# A nanobody against a bacterial GYD family protein

The starting design was a nanobody (VHH) of 117 residues that lay across a helix of its target, a bacterial GYD family protein, with CDR3 running alongside a target strand. All complexes were modelled, and the binding outcomes are predictions drawn from them rather than measurements.

Target sequence: MALYMTQFSYSSDAWAALAKRPEDRGKVFGALVERFGGKFHDIYYCFGDYDGLVMYEAPDNATAAAIVVAATSPGHLKATKTTPLFTMSDAMELLRRAGGVSYRAPA

Starting nanobody: QLQLVESGGGLVQAGGSMRLSCAASGSLGNSLVGWHRQAPGKQRELVAAIVEGETIYDDSVKGRFTISRDNTKNTVYLQMNSLKVEDTAVYYCARFDFSDNRLKSYWGQGTQVTVSS

In silico complex, binder last:
């Protein structure tokens, strides 16, 4: 299982719909993630270029991509950006491996 | 400009079979390509997707639909067997690029599939 963060932005119509009938979009997205064999962690709304982000696990990159494609299918999201994440434990291991190897640049 | 053109839709009796084709004007490469559908009064939904040999299906079509791609022809197919009235929808071919981790999507015009009982 790998960890992912997907930042998202809503269309204006989606914001209007949510303002009229607020709902926990984390529960809806979480159900989608579970259907693909993943694990949902949390949703946050934020200031900036994106309106929010979701944290979740998926078995692999292809499954994470399919989750994002499925989530965007209705057309209510105007932008997404999906970033695979490394836990601190993962980062320590990859750094130990990298530190044991040297690389020679072209000369 | 990448263009996607669906073909193969039409009228079919329940229990029947139909194959949809999606011809791309350029290389599909290793991109994620999929079929979506929008039934009357419903939101558009993912039906099947293929990326680097991995296939993914909505539960409602598993065992009945098969997605495949032919990169030499830049074409993606959806073989639909054991069709049900509930499969009636406009079917869209789409390509999805995750360049710079951002999703960019390209959509065809759609092809109508009507399943009569």

Numbering is sequential along each chain and follows no antibody scheme. The target helix presented small, nonpolar side chains: Ala62, Ala65, Ala66, Val68, Val69 and Ala70. The binder covered them with Leu32 of CDR1, Leu46 of the framework, Val51 and Ile56 of CDR2, and Phe96 and Phe98 of CDR3. Binder Asn101 and Leu103 formed backbone hydrogen bonds with Thr82 and Thr80 of the target strand, while framework residues met target Ser73 and Pro74. Each mutant was compared with its parent, the best design up to that point.

## Glu52Asp

With Glu52Asp, predicted binding was on par with the parent's. This CDR2 residue made no lasting contact with the target in either form, so shortening it while keeping its charge presumably mattered little. Glu52 was retained.

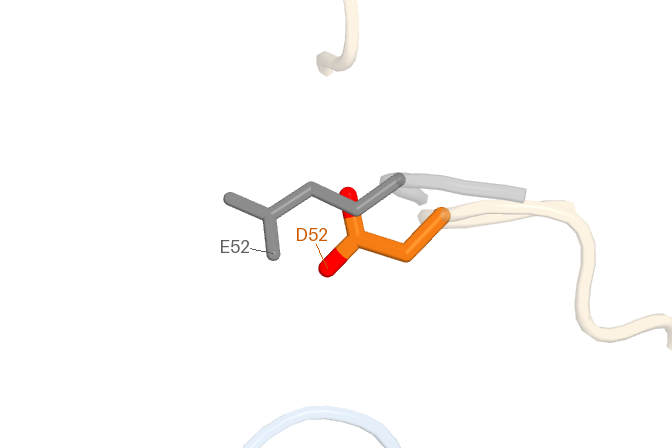
Glu52Asp, with the old side chain in gray and the new in orange; target residues, blue in close-ups, are too distant to appear here. These views use one predicted model apiece and draw its polar contacts as dashes; the description keeps to bonds found in a majority of the models.

## Phe96Trp

Following Phe96Trp, the target was predicted to be bound far more weakly. In the parent, this CDR3 ring rested on target Val69. The mutant could not be placed reliably on the target, so crowding by the larger indole is only a plausible explanation. The parent stood.

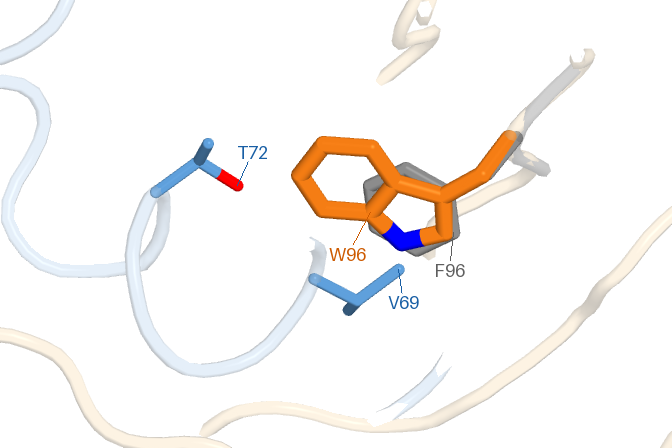
Phe96Trp beside target Val69 and Thr72.

## Asp58Glu/Arg102Tyr

Modelled binding strength for Asp58Glu/Arg102Tyr was lower than for the parent, and the pair was dropped. Asp58 in CDR2 had formed a salt bridge with target Arg35. Arg102 in CDR3 had hydrogen-bonded to target Tyr50 and lain against target Lys81, despite their like charges. The mutant's binding geometry was uncertain, and either mutation could have been responsible.

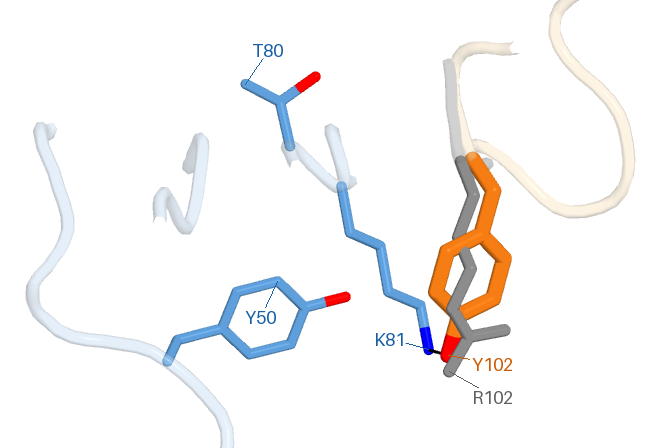
Arg102Tyr with target Tyr50, Thr80 and Lys81.

## Phe96His

The verdict on Phe96His was a large gain in predicted binding, and this mutant became the parent. Histidine sat against target Val69 as phenylalanine had, so the contacts alone did not explain the gain. A smaller, more polar ring may have fitted better between CDR3 and the helix.

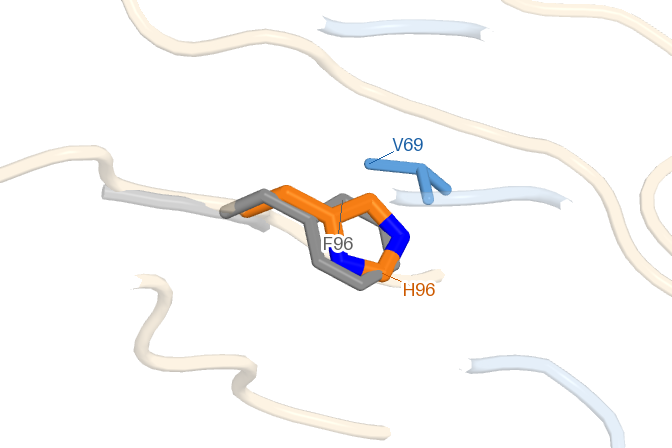
Phe96His next to target Val69.

## Leu32Met/Glu54Lys

Leu32Met/Glu54Lys pushed predicted binding upward, and both mutations were carried forward. In CDR2, Glu54 had faced the like charge of target Asp60, whereas lysine formed a salt bridge with it. In CDR1, the flexible methionine kept leucine's contacts with target Ala65 and Val69. Binder Leu103 also replaced Leu46 against Val69, and the backbone of binder Arg44 gained a hydrogen bond to target Ser73. Turning repulsion into attraction is an appealing explanation, but neither mutation was tested alone.

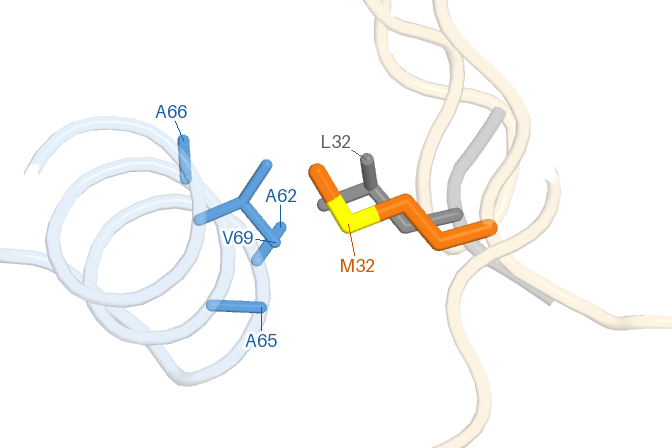
Leu32Met among target Ala62, Ala65, Ala66 and Val69.

## Ile56Phe/Phe98Tyr

The Ile56Phe/Phe98Tyr mutant was expected to bind about as well as the parent and was not adopted. Phe56 kept isoleucine's contacts with target Phe36 and Ala66 and also reached Ala62 and Thr63. Tyr98, however, held only target Ala65, giving up Val68 and Val69, and binder Met32 lost its packing on the helix. Gains at CDR2 may have offset these losses.

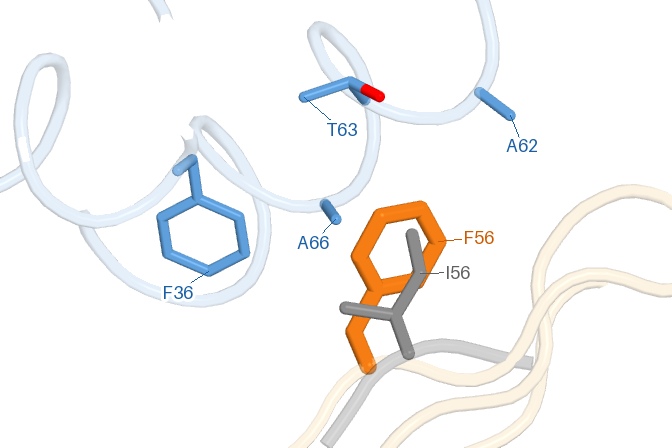
Ile56Phe with target Phe36, Ala62, Thr63 and Ala66.

## Phe98Val

After Phe98Val, the target was predicted to be held less well than by the parent. The phenyl ring had spanned target Ala65, Val68 and Val69, but valine made no persistent contact, and binder Asn101 lost a hydrogen bond to the backbone of target Thr82. Although hydrophobic, valine was probably too short to reach the helix. Phe98 stayed.

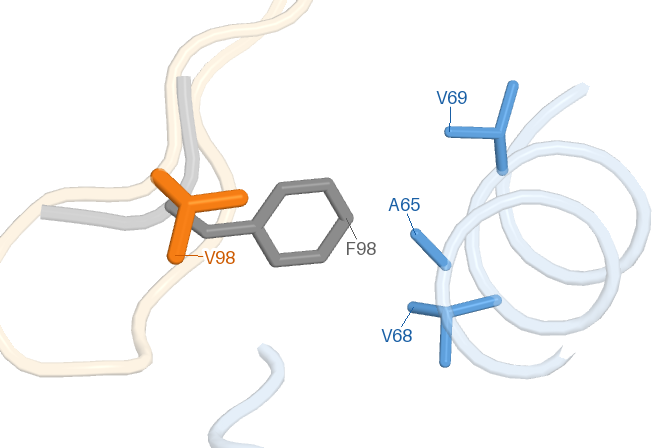
Phe98Val opposite target Ala65, Val68 and Val69.

## Met32Arg/Arg102Lys

Computed binding strength for Met32Arg/Arg102Lys was far below that of the parent, which was kept. Methionine had covered target Ala65 and Val69, whereas Arg32 only grazed Ala65. Lys102 remained against target Lys81 but lacked arginine's hydrogen bond to Tyr50, and binder Arg44 lost its backbone bond to target Ser73. A charge beside a nonpolar patch is generally costly, though its share of this loss could not be separated.

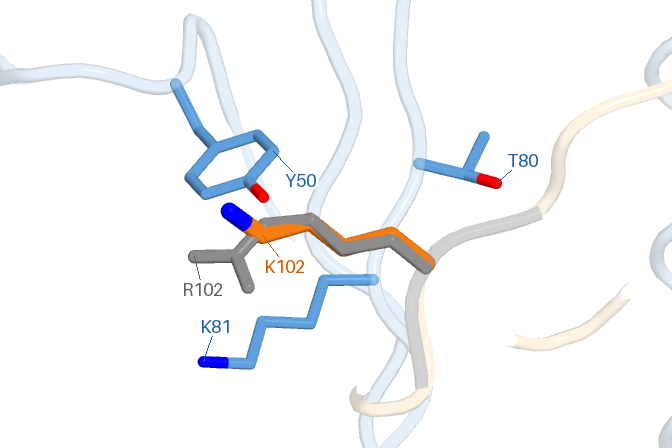
Arg102Lys near target Tyr50, Thr80 and Lys81.

## Phe98Leu/Arg102Ser

The result of Phe98Leu/Arg102Ser was poorer predicted binding, and neither mutation was kept. Leu98 merely brushed target Ala65, where the ring had also covered Val68 and Val69. Ser102 lost the hydrogen bond to target Tyr50 and the packing on Lys81, leaving only glancing contacts. Both replacements seemed to lack reach, in keeping with Phe98Val.

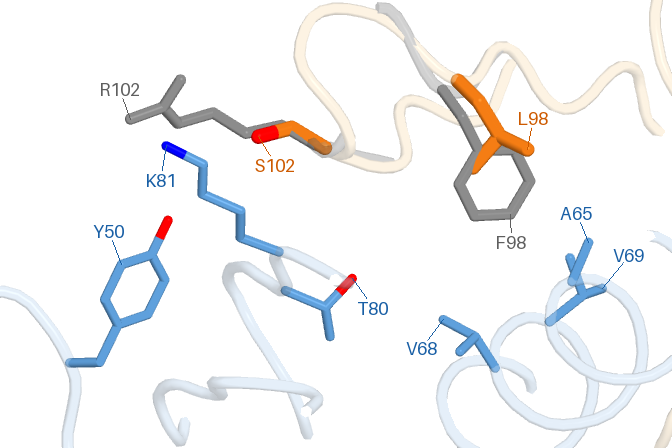
Phe98Leu and Arg102Ser with target Tyr50, Ala65, Val68, Val69, Thr80 and Lys81.

## Asp100Gln/Leu103Tyr

Asp100Gln/Leu103Tyr drove predicted binding sharply downward and was set aside. In CDR3, Asp100 had lightly touched target Lys81, and glutamine found no stable partner. Tyr103 preserved leucine's packing on target Val69 and Thr72 and its backbone bond to Thr80, even adding a hydrogen bond to Thr72. Binder Arg44 lost its backbone bond to target Ser73, but the contacts did not readily explain so large a fall.

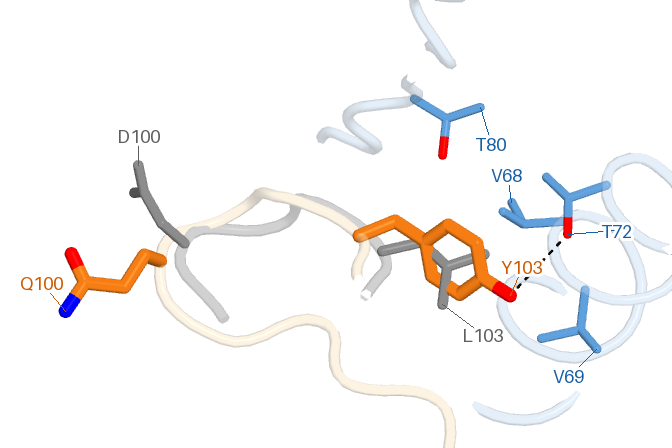
Asp100Gln and Leu103Tyr with target Val68, Val69, Thr72 and Thr80.

## Ser99Asp/Asn101Gly

Ser99Asp/Asn101Gly gave a better predicted binder, which became the parent. Neither serine nor aspartate at position 99 engaged the target steadily. Gly101 gave up asparagine's side-chain contacts with target Thr82 but kept the backbone hydrogen bond, and neighbouring Asp100 gained a salt bridge to target Lys81. Glycine's conformational freedom may have let CDR3 settle differently, and the added negative charge may have suited the nearby lysine.

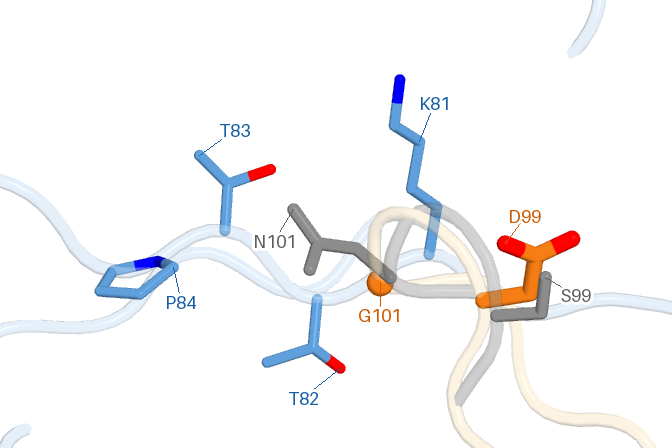
Ser99Asp and Asn101Gly alongside target Lys81, Thr82, Thr83 and Pro84.

## His96Tyr/Gly101Asn

Following His96Tyr/Gly101Asn, the target was expected to be bound less well, so the parent was unchanged. Tyr96 still met target Val69, and the restored asparagine recovered its side-chain contacts with target Thr82. Binder Met32 and Phe98 both lost Val69, although Leu46 gained it. A larger ring at 96 may have displaced its neighbours, but the loss of glycine could also have contributed.

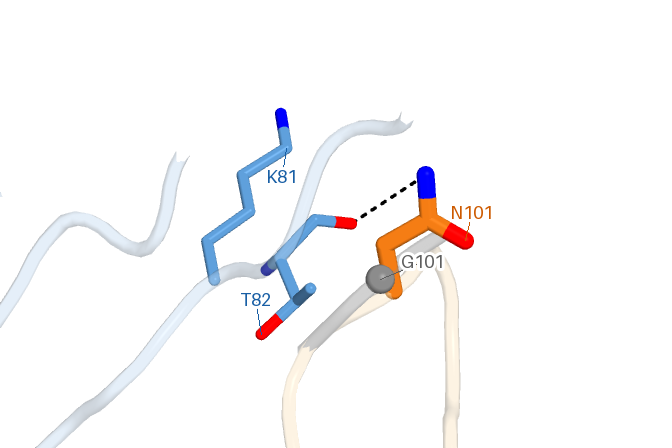
Gly101Asn beside target Lys81 and Thr82.

## Gly101Asp

Predicted affinity for Gly101Asp was lower than for the parent, and glycine was retained. Aspartate kept the backbone bond to target Thr82 and added packing there, yet the salt bridge between binder Asp100 and target Lys81 disappeared. This suggested that a side chain at 101 hindered the loop shape that brought those charges together.

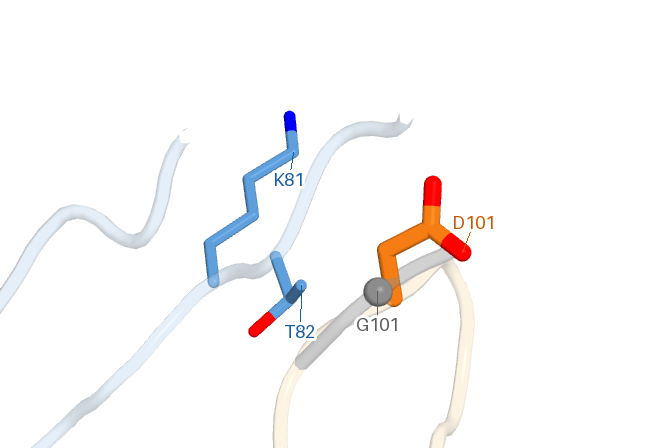
Gly101Asp beside target Lys81 and Thr82.

## Glu52Met

On balance, Glu52Met left predicted binding about the same and was not carried forward. Glutamate only skimmed target Asn61 and Ala62 in this parent, whereas methionine packed against both. As with Glu52Asp, the position appeared tolerant, and extra contact brought no evident benefit.

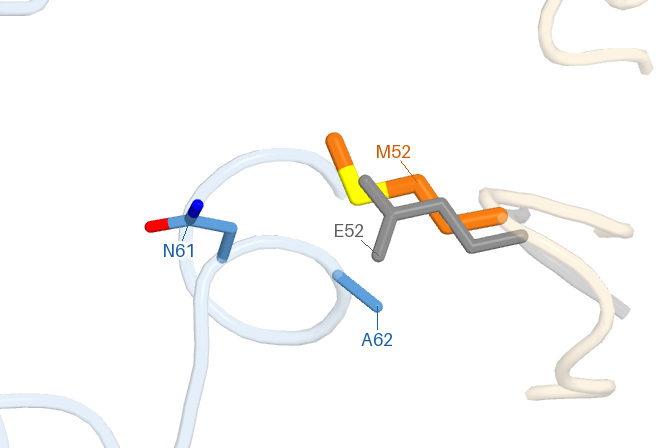
Glu52Met with target Asn61 and Ala62.

## Asp100Ile/Leu103Val

Asp100Ile/Leu103Val sent modelled binding steeply downward and was discarded. Isoleucine could not form the salt bridge to target Lys81. Val103 lost leucine's firm packing on target Val69 and Thr72 and the backbone bond to Thr80, while binder Phe98 slipped off target Val68. Together, the mutations apparently loosened CDR3 from both helix and strand.

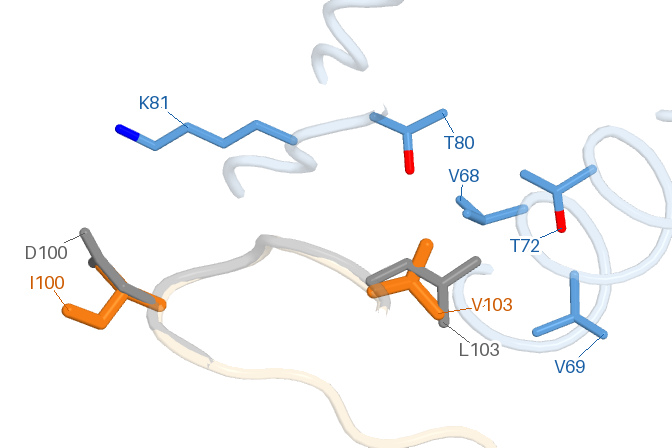
Asp100Ile and Leu103Val with target Val68, Val69, Thr72, Thr80 and Lys81.

## Lys54Gly/Leu103Phe

Lys54Gly/Leu103Phe made a far poorer predicted binder than the parent, which was retained. Glycine removed the salt bridge to target Asp60. Phe103 kept leucine's contacts and added target Val68, but binder Phe98 lost target Val69 and binder Ile56 lost target Ala66. The missing charge pair, crowding by the new ring, or both may have been responsible.

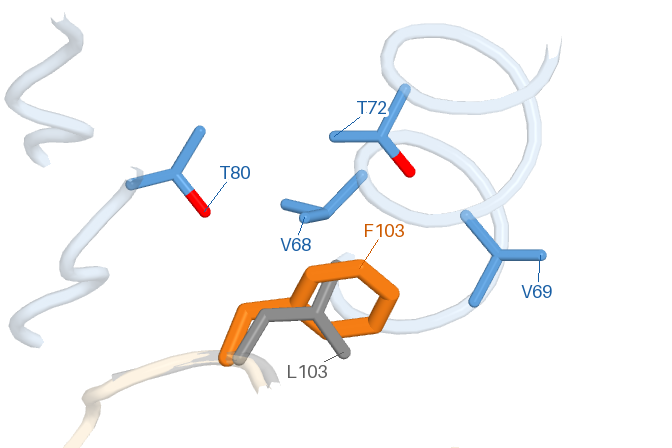
Leu103Phe with target Val68, Val69, Thr72 and Thr80.

## The final design and what the target favors

The highest-ranked design carried Leu32Met/Glu54Lys/Phe96His/Ser99Asp/Asn101Gly. It was predicted to bind far better than the starting nanobody, and its interface was modelled with confidence.

Final nanobody: QLQLVESGGGLVQAGGSMRLSCAASGSLGNSMVGWHRQAPGKQRELVAAIVEGKTIYDDSVKGRFTISRDNTKNTVYLQMNSLKVEDTAVYYCARHDFDDGRLKSYWGQGTQVTVSS

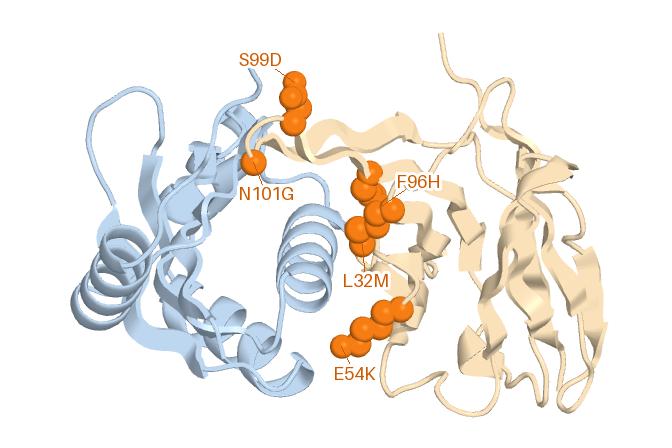
The final complex, with the target in pale blue, the binder in pale orange and side chains that differ from the start as orange spheres.

The predictions favored a closely fitted, largely nonpolar cover for the target helix around Val69. The binder supplied it with Met32, the compact ring of His96, the long hydrophobic reach of Phe98, and Leu103, supported by Leu46, Val51 and Ile56. Along the target strand, they favored backbone hydrogen bonds from binder positions 101 and 103, with glycine at 101. Complementary charges flanked this core, binder Lys54 facing target Asp60 and binder Asp100 facing target Lys81, while binder position 52 tolerated both replacements tried.

Single mutations in the binder argued against tryptophan at 96, a side chain as short as valine at 98, and aspartate at 101. Paired mutations argued, less directly, against arginine at 32, removal of either salt bridge, and replacement of Arg102 or Leu103. Added contact did not by itself improve predicted binding, and this surface appeared to reward side chains of matching size and charge.